# A nanobody against a YCII-related protein

The starting design is a 114-residue nanobody whose three binding loops, CDR1, CDR2 and CDR3, rest against a helix and neighbouring surface of a YCII-related domain-containing protein from Bacillales. All structures and binding outcomes here are computer predictions, not measurements.

Target sequence: MKFVIHFTTGTAWKQGQPHWKQGLVPHREYVREALAKGILIAGGPFMDHTGGLIILEVDSIEEAQEFAENDPAVIDKKFEAAIYPWEPLEGIFN

Starting nanobody: QVQLVETGGGLVQPGGSLRLSCTASGFDFGFYYMTWYRQAPGKQRELVAVIGPGGSSTNYTDSVRGRFTISRDNTKNMVYLQMNSLKPEDTAVYYCNVDGYDSWGQGTQVTVSS

Folding the sequences together gives this model.
């Protein structure tokens, strides 16, 4: 089952500063580990520096919520995460 | 471990061009912002250009905007800086860097003089 995680800026985000000034290396490592586990379908930062998006393949919304809660960027309040169960249209995701 | 190797520097006349290259290893290159910095003698290291993980997002310091182009090839773990219309004030050692790492290569010298 596919889930979209929409990251937006949290209370610890340095307003007006780009992604690379926010100390997001632990978050990038966390997402890279999801790719290595085979659960990351796609993702990346938004080019306007307002957040980012990832797409997960996991078995339940509870697993997607646990993934988001354990993300270092969410723990550090640099991001907030909103989770959406997602059904792609016919295309490269199905 | 992170390794960064800069090449392509040299001596060039004002108005000339150079293409710098950075070979990166020891990390999952496609997940990181990559940057070029430069440092002139007696000055602090300054940001020149930034490129996003996918190669589409770029940013430049004002003094090089329109003259320099940053690019990357994620299949070769390479970052490039195409420098056109070079000026004497572009003279510096140029370094590439990876987002959030306190690890630097040796740099490559660019000298622009008449």
């Amino acid at each position: 089952m596919k889930f979209v995680i929409h990251f937006t800026t949290g209370t610890a985000w340095k307003q007006g500063q780009p992604h690379w000034k926010q100390g997001l290396v632990p978050h990038r490592e966390y997402v890279r580990e999801a790719l290595a586990k085979g659960i990351l379908i796609a993702g990346g930062p938004f080019m306007d520096h307002t957040g980012g998006l990832i797409i997960l393949e996991v078995d339940s919304i509870e697993e997607a919520q646990e993934f988001a809660e354990n993300d270092p960027a969410v723990i550090d309040k640099k991001f907030e995460a909103a989770i959406y169960p997602w059904e792609p249209l016919e295309g490269i995701f199905n | 471990q992170v390794q960064l190797v800069e090449t392509g520097g040299g001596l060039v006349q004002p108005g000339g061009s150079l293409r710098l290259s950075c070979t990166a290893s020891g990390f999952d290159f496609g997940f990181y912002y990559m940057t070029w910095y430069r440092q002139a003698p007696g000055k602090q290291r300054e940001l020149v250009a930034v490129i996003g993980p996918g190669g589409s997002s770029t940013n430049y310091t004002d003094s090089v905007r329109g003259r320099f182009t940053i690019s990357r090839d994620n299949t070769k773990n390479m970052v490039y800086l195409q420098m056109n219309s070079l000026k004497p004030e572009d003279t510096a050692v140029y370094y590439c860097n990876v987002d959030g790492y306190d690890s630097w290569g040796q740099g490559t010298q660019v000298t622009v003089s008449s």

Numbering is sequential along each chain and follows no antibody scheme. In CDR1, Asp28 touches target Arg32, Phe31 lies against target Val31, Arg32 and Leu35, and Tyr32 hydrogen-bonds to target Glu29. Binder Tyr33 nestles among target His19, Trp20, Arg28 and Pro45.

From CDR2, Val50 and Asn59 meet target Trp20, Pro53 meets target Pro45, and Ser56 meets target Met47. Asp99 of CDR3 also touches target Trp20 and forms a salt bridge with target Arg28. Each round mutates the template, the best nanobody so far.

## CDR1 and CDR3 around target Trp20 and Arg28

Round 1 combines Phe31 to Leu with Tyr33 to Ile, and predicted binding is far weaker. Two aromatic rings give way to smaller aliphatic groups, and the nanobody has no reliable placement on the target. Lost packing surface is a likely cause, but this round cannot separate the two mutations.

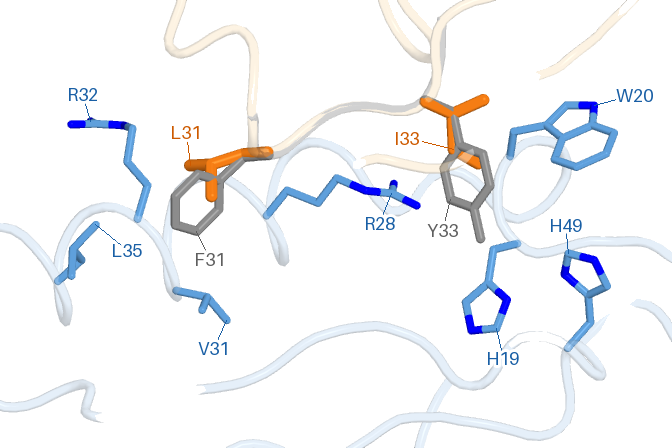
Phe31 to Leu and Tyr33 to Ile overlaid on the earlier pose, with old side chains gray, new ones orange, and target residues including Trp20, Arg28 and Leu35 blue. Only one of the repeated predictions is pictured each time, with dashes for its possible hydrogen bonds; the discussion ignores those that don't recur across predictions.

Round 2 changes only Tyr33 to Val. Predicted binding is greatly reduced, and the pose is again uncertain. Valine is hydrophobic but probably too short to span the space between target Trp20 and Pro45.

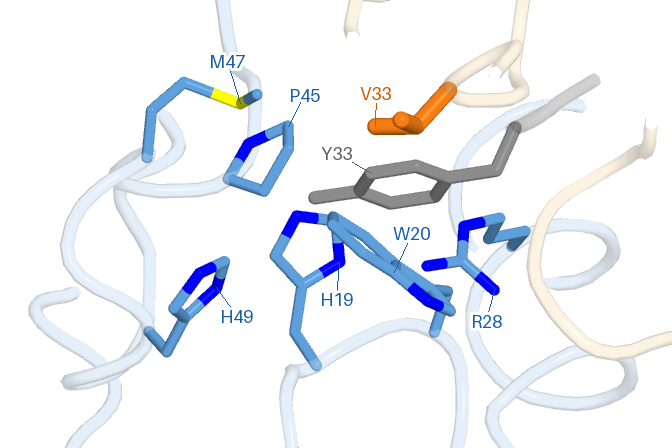
Tyr33 to Val beside target His19, Trp20, Arg28 and Pro45.

With Tyr33 to Glu in round 3, predicted binding is also much weaker. A carboxylate could in principle pair with target Arg28, but no dependable complex emerges. Charge appears to be a poor substitute for the ring.

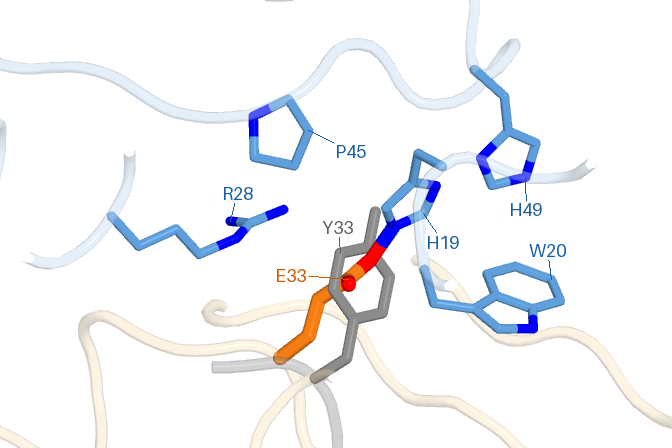
Tyr33 to Glu with target His19, Trp20, Arg28 and Pro45.

Round 4 takes Asp99 to Asn in CDR3 and sharply reduces predicted binding. Asparagine has nearly the same shape but lacks the charge for a salt bridge with target Arg28. That pairing probably matters in this template, although the variant's pose is too uncertain to inspect. The starting design remains the template.

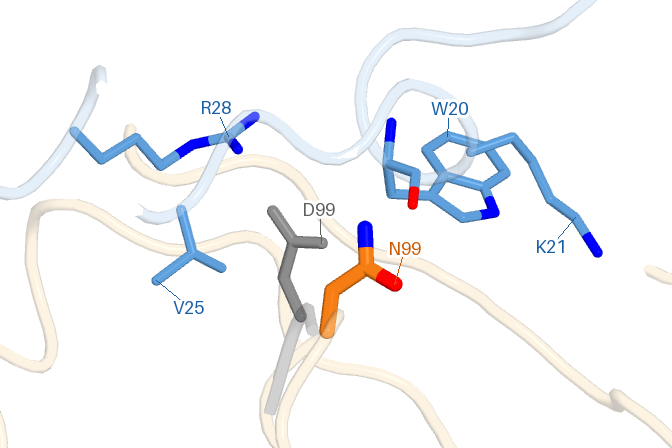
Asp99 to Asn overlaid on the earlier pose, near target Trp20 and Arg28.

## CDR1 from target Leu35 to His19

Round 5 mutates Asp28 to Tyr, and predicted binding is improved. The aspartate touches only target Arg32, whereas the tyrosine also reaches target Leu35. Its ring plausibly covers more of the helix's nonpolar surface. This variant becomes the template.

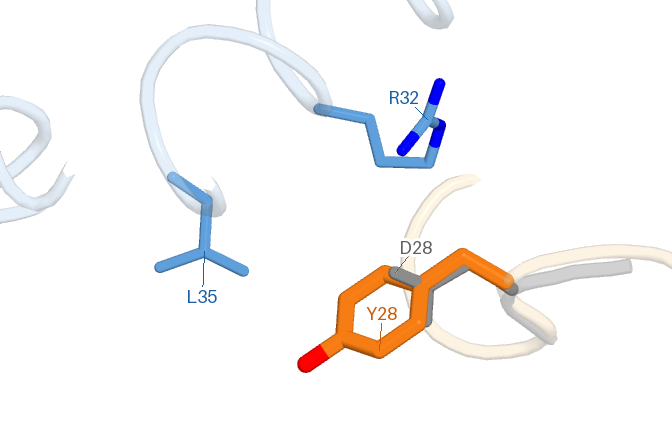
Asp28 to Tyr beside target Arg32 and Leu35.

In round 6, Tyr33 to Asn leaves predicted binding far weaker. No trustworthy pose is found. A small amide can form hydrogen bonds, but presumably cannot replace the ring's broad contact with target His19, Trp20, Arg28 and Pro45.

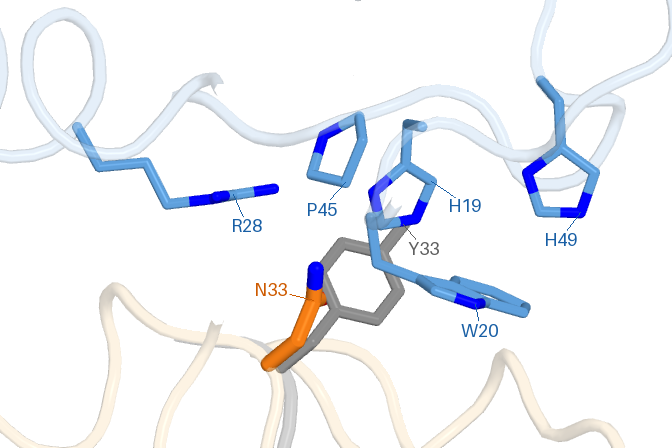
Tyr33 to Asn among target His19, Trp20, Arg28 and Pro45.

Round 7 tries Tyr33 to Trp. Predicted binding is reduced, though less severely than with the earlier replacements. The indole still meets target His19, Trp20 and Pro45, and gains target His49, but loses target Arg28. A large aromatic group seems to preserve the pose, while tyrosine's shape fits better.

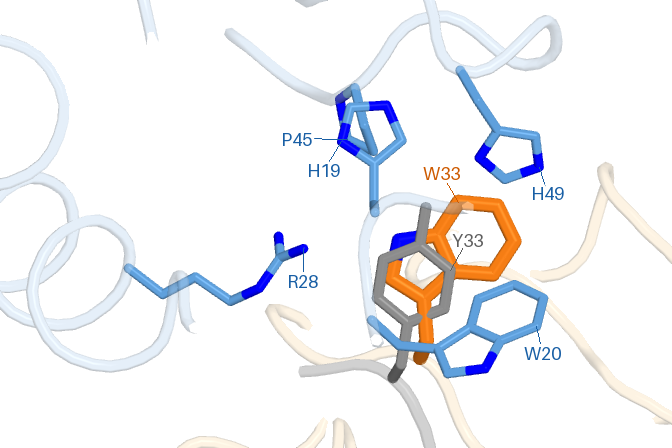
Tyr33 to Trp with target His19, Trp20, Arg28, Pro45 and His49.

Tyr28 to Asn, in round 8, gives weaker predicted binding. The shorter side chain only grazes target Arg32 and Leu35, and binder Tyr32 loses a contact it makes with target Val25 in this template. The result supports the idea that the ring's reach is useful here, and Tyr28 stays.

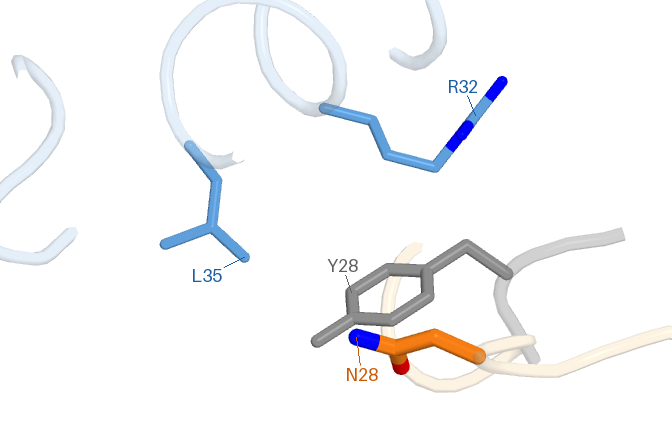
Tyr28 to Asn next to target Arg32 and Leu35.

Round 9 pairs Tyr33 to Asn with Val50 to Asp in CDR2, and predicted binding is greatly reduced. The complex cannot be placed reliably. Both original residues touch target Trp20, where a carboxylate may be unwelcome, but Asn33 is already very damaging alone, so the effect of Asp50 is unknown.

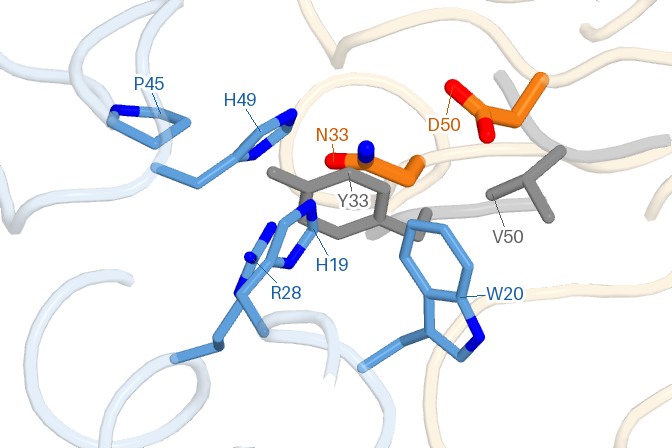
Tyr33 to Asn and Val50 to Asp near target His19, Trp20 and Pro45.

## The loops along the target helix

Round 10 changes Tyr32 to Lys, making predicted binding much weaker. In the template, the tyrosine lies against target Val25 and Arg28 and hydrogen-bonds to target Glu29. Lysine might pair with that glutamate, but it also brings positive charge near the arginine. With no credible pose, repulsion remains only a possible explanation.

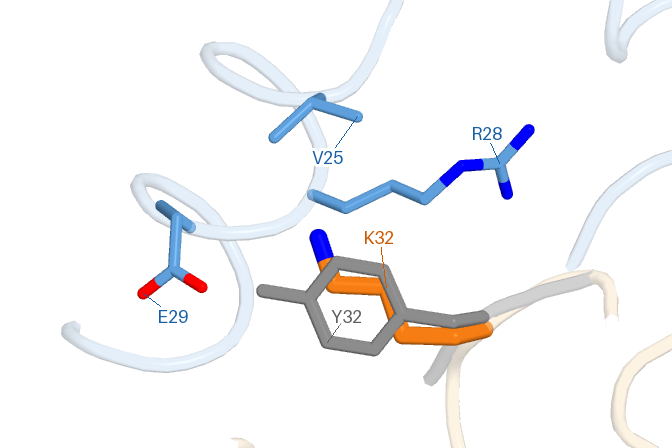
Tyr32 to Lys overlaid on the earlier pose, with target Val25, Arg28 and Glu29.

Round 11 combines Phe27 to Tyr with Tyr32 to Gln, both in CDR1. Predicted binding is stronger. Phe27 has no consistent target contact, whereas Tyr27 rests against target Glu29 and hydrogen-bonds to it. Gln32 keeps the contacts of Tyr32 and adds hydrogen bonds to target Arg28 and the backbone of target Val25.

Meanwhile, binder Tyr28 loses its packing against target Arg32 and Leu35. The richer polar network may outweigh this loss, although neither mutation can be credited alone. Both enter the template.

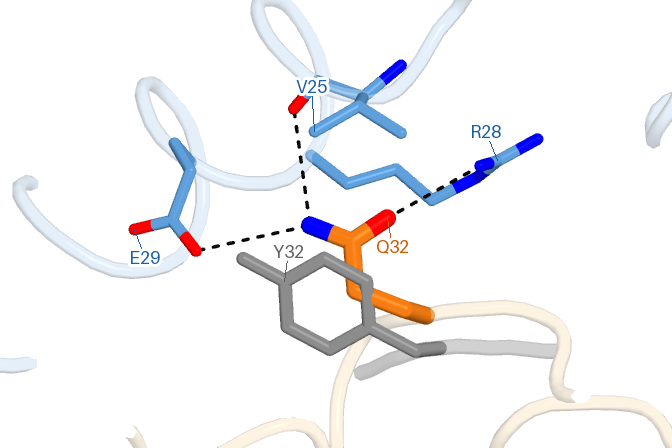
Tyr32 to Gln beside target Val25, Arg28 and Glu29.

In round 12, Gln32 to Gly reduces predicted binding. The glutamine's hydrogen bonds disappear, leaving only a faint touch on target Arg28, and binder Asp99 loses contact with target Trp20. Binder Tyr28 regains target Arg32, while binder Phe31 gains packing and a backbone hydrogen bond to target Arg28. These adjustments apparently fall short of replacing the glutamine.

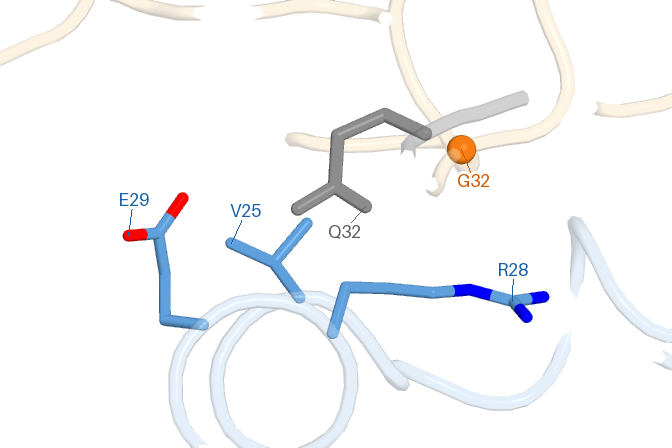
Gln32 to Gly with target Val25, Arg28 and Glu29.

Round 13 takes Tyr33 to His, and predicted binding is far weaker. The pose becomes uncertain even though histidine is aromatic. Its smaller, more polar ring probably cannot fill the space bounded by target His19, Trp20, Arg28 and Pro45.

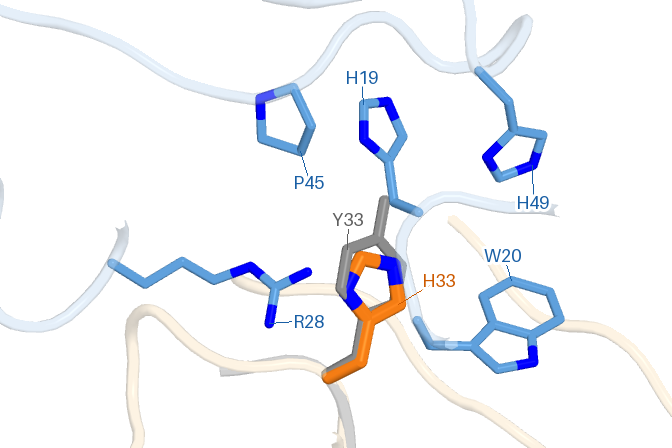
Tyr33 to His overlaid on the earlier pose, among target His19, Trp20, Arg28 and Pro45.

After Tyr27 to Leu in round 14, predicted binding is sharply reduced. Leucine makes no lasting target contact, so both the packing and the hydrogen bond at target Glu29 vanish, although binder Tyr28 recovers target Arg32. Tyr27 thus appears important in this template, but the mutation removes ring and hydroxyl together and cannot distinguish their roles.

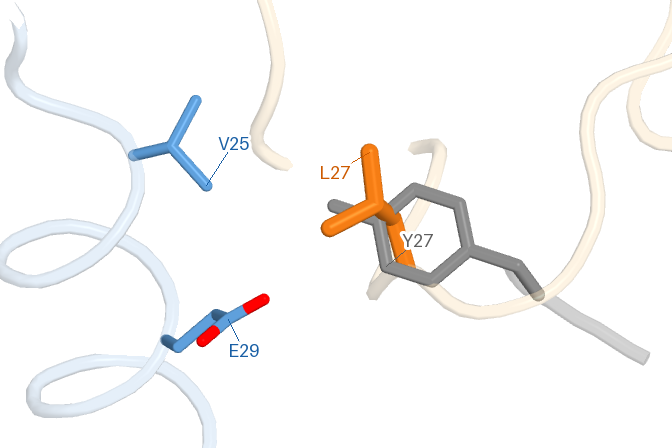
Tyr27 to Leu near target Val25 and Glu29, with the old binder overlaid on the new pose.

Round 15 mutates Val98 to Trp in CDR3 and improves predicted binding. The valine scarcely reaches target Val25, whereas the larger indole lies against it, plausibly burying more hydrophobic surface. The gain comes even though binder Gln32 loses its hydrogen bond to target Glu29 and binder Tyr101 loses contact with target Val25. Trp98 is carried forward.

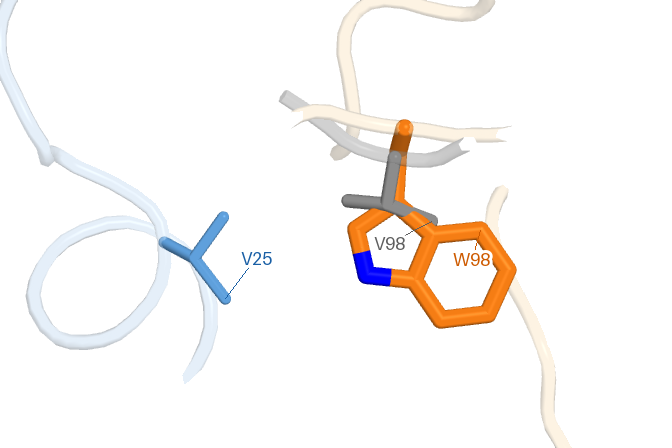
Val98 to Trp beside target Val25.

Round 16 makes Phe31 to Leu on its own, and predicted binding is much weaker. In the template, the phenyl ring sits against target Val31, Arg32, Leu35 and Leu40; with leucine, no reliable pose remains. This largely nonpolar patch seems to need a broad, flat side chain as well as hydrophobicity.

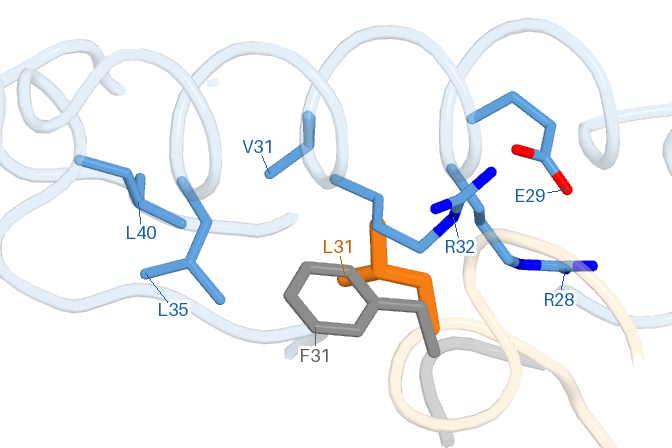
Phe31 to Leu overlaid on the earlier pose, with target Val31, Arg32, Leu35 and Leu40.

## The whole interface

The best design is the template from round 15, carrying Phe27 to Tyr, Asp28 to Tyr, Tyr32 to Gln and Val98 to Trp. Its predicted binding is far stronger than that of the starting design, and its interface is modelled with confidence.

Final nanobody: QVQLVETGGGLVQPGGSLRLSCTASGYYFGFQYMTWYRQAPGKQRELVAVIGPGGSSTNYTDSVRGRFTISRDNTKNMVYLQMNSLKPEDTAVYYCNWDGYDSWGQGTQVTVSS

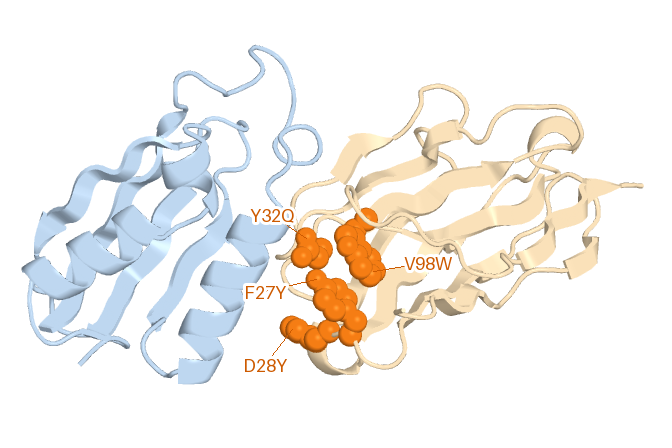
The final complex, with the target pale blue, the binder pale orange and side chains that differ from the start as orange spheres.

The predictions favor two aromatic anchors in CDR1: Phe31 on the patch around target Leu35, and Tyr33 among target His19, Trp20, Arg28 and Pro45, with a hydrogen bond to His19 in the final model. Along the helix, they favor hydrogen-bonding side chains, with binder Tyr27 at target Glu29 and binder Gln32 at target Arg28. A large hydrophobic group, Trp98, suits target Val25, while the unchanged CDR2 covers target Trp20, Pro45 and Met47.

The predictions also support keeping binder Tyr28 and Asp99, with a caveat: both are tested only in earlier templates, and neither the Tyr28 packing nor the Asp99 salt bridge appears in the final interface. They argue against shrinking the binder's rings at positions 27, 31 and 33, enlarging Tyr33 to Trp, placing lysine or glycine at position 32, and neutralizing Asp99.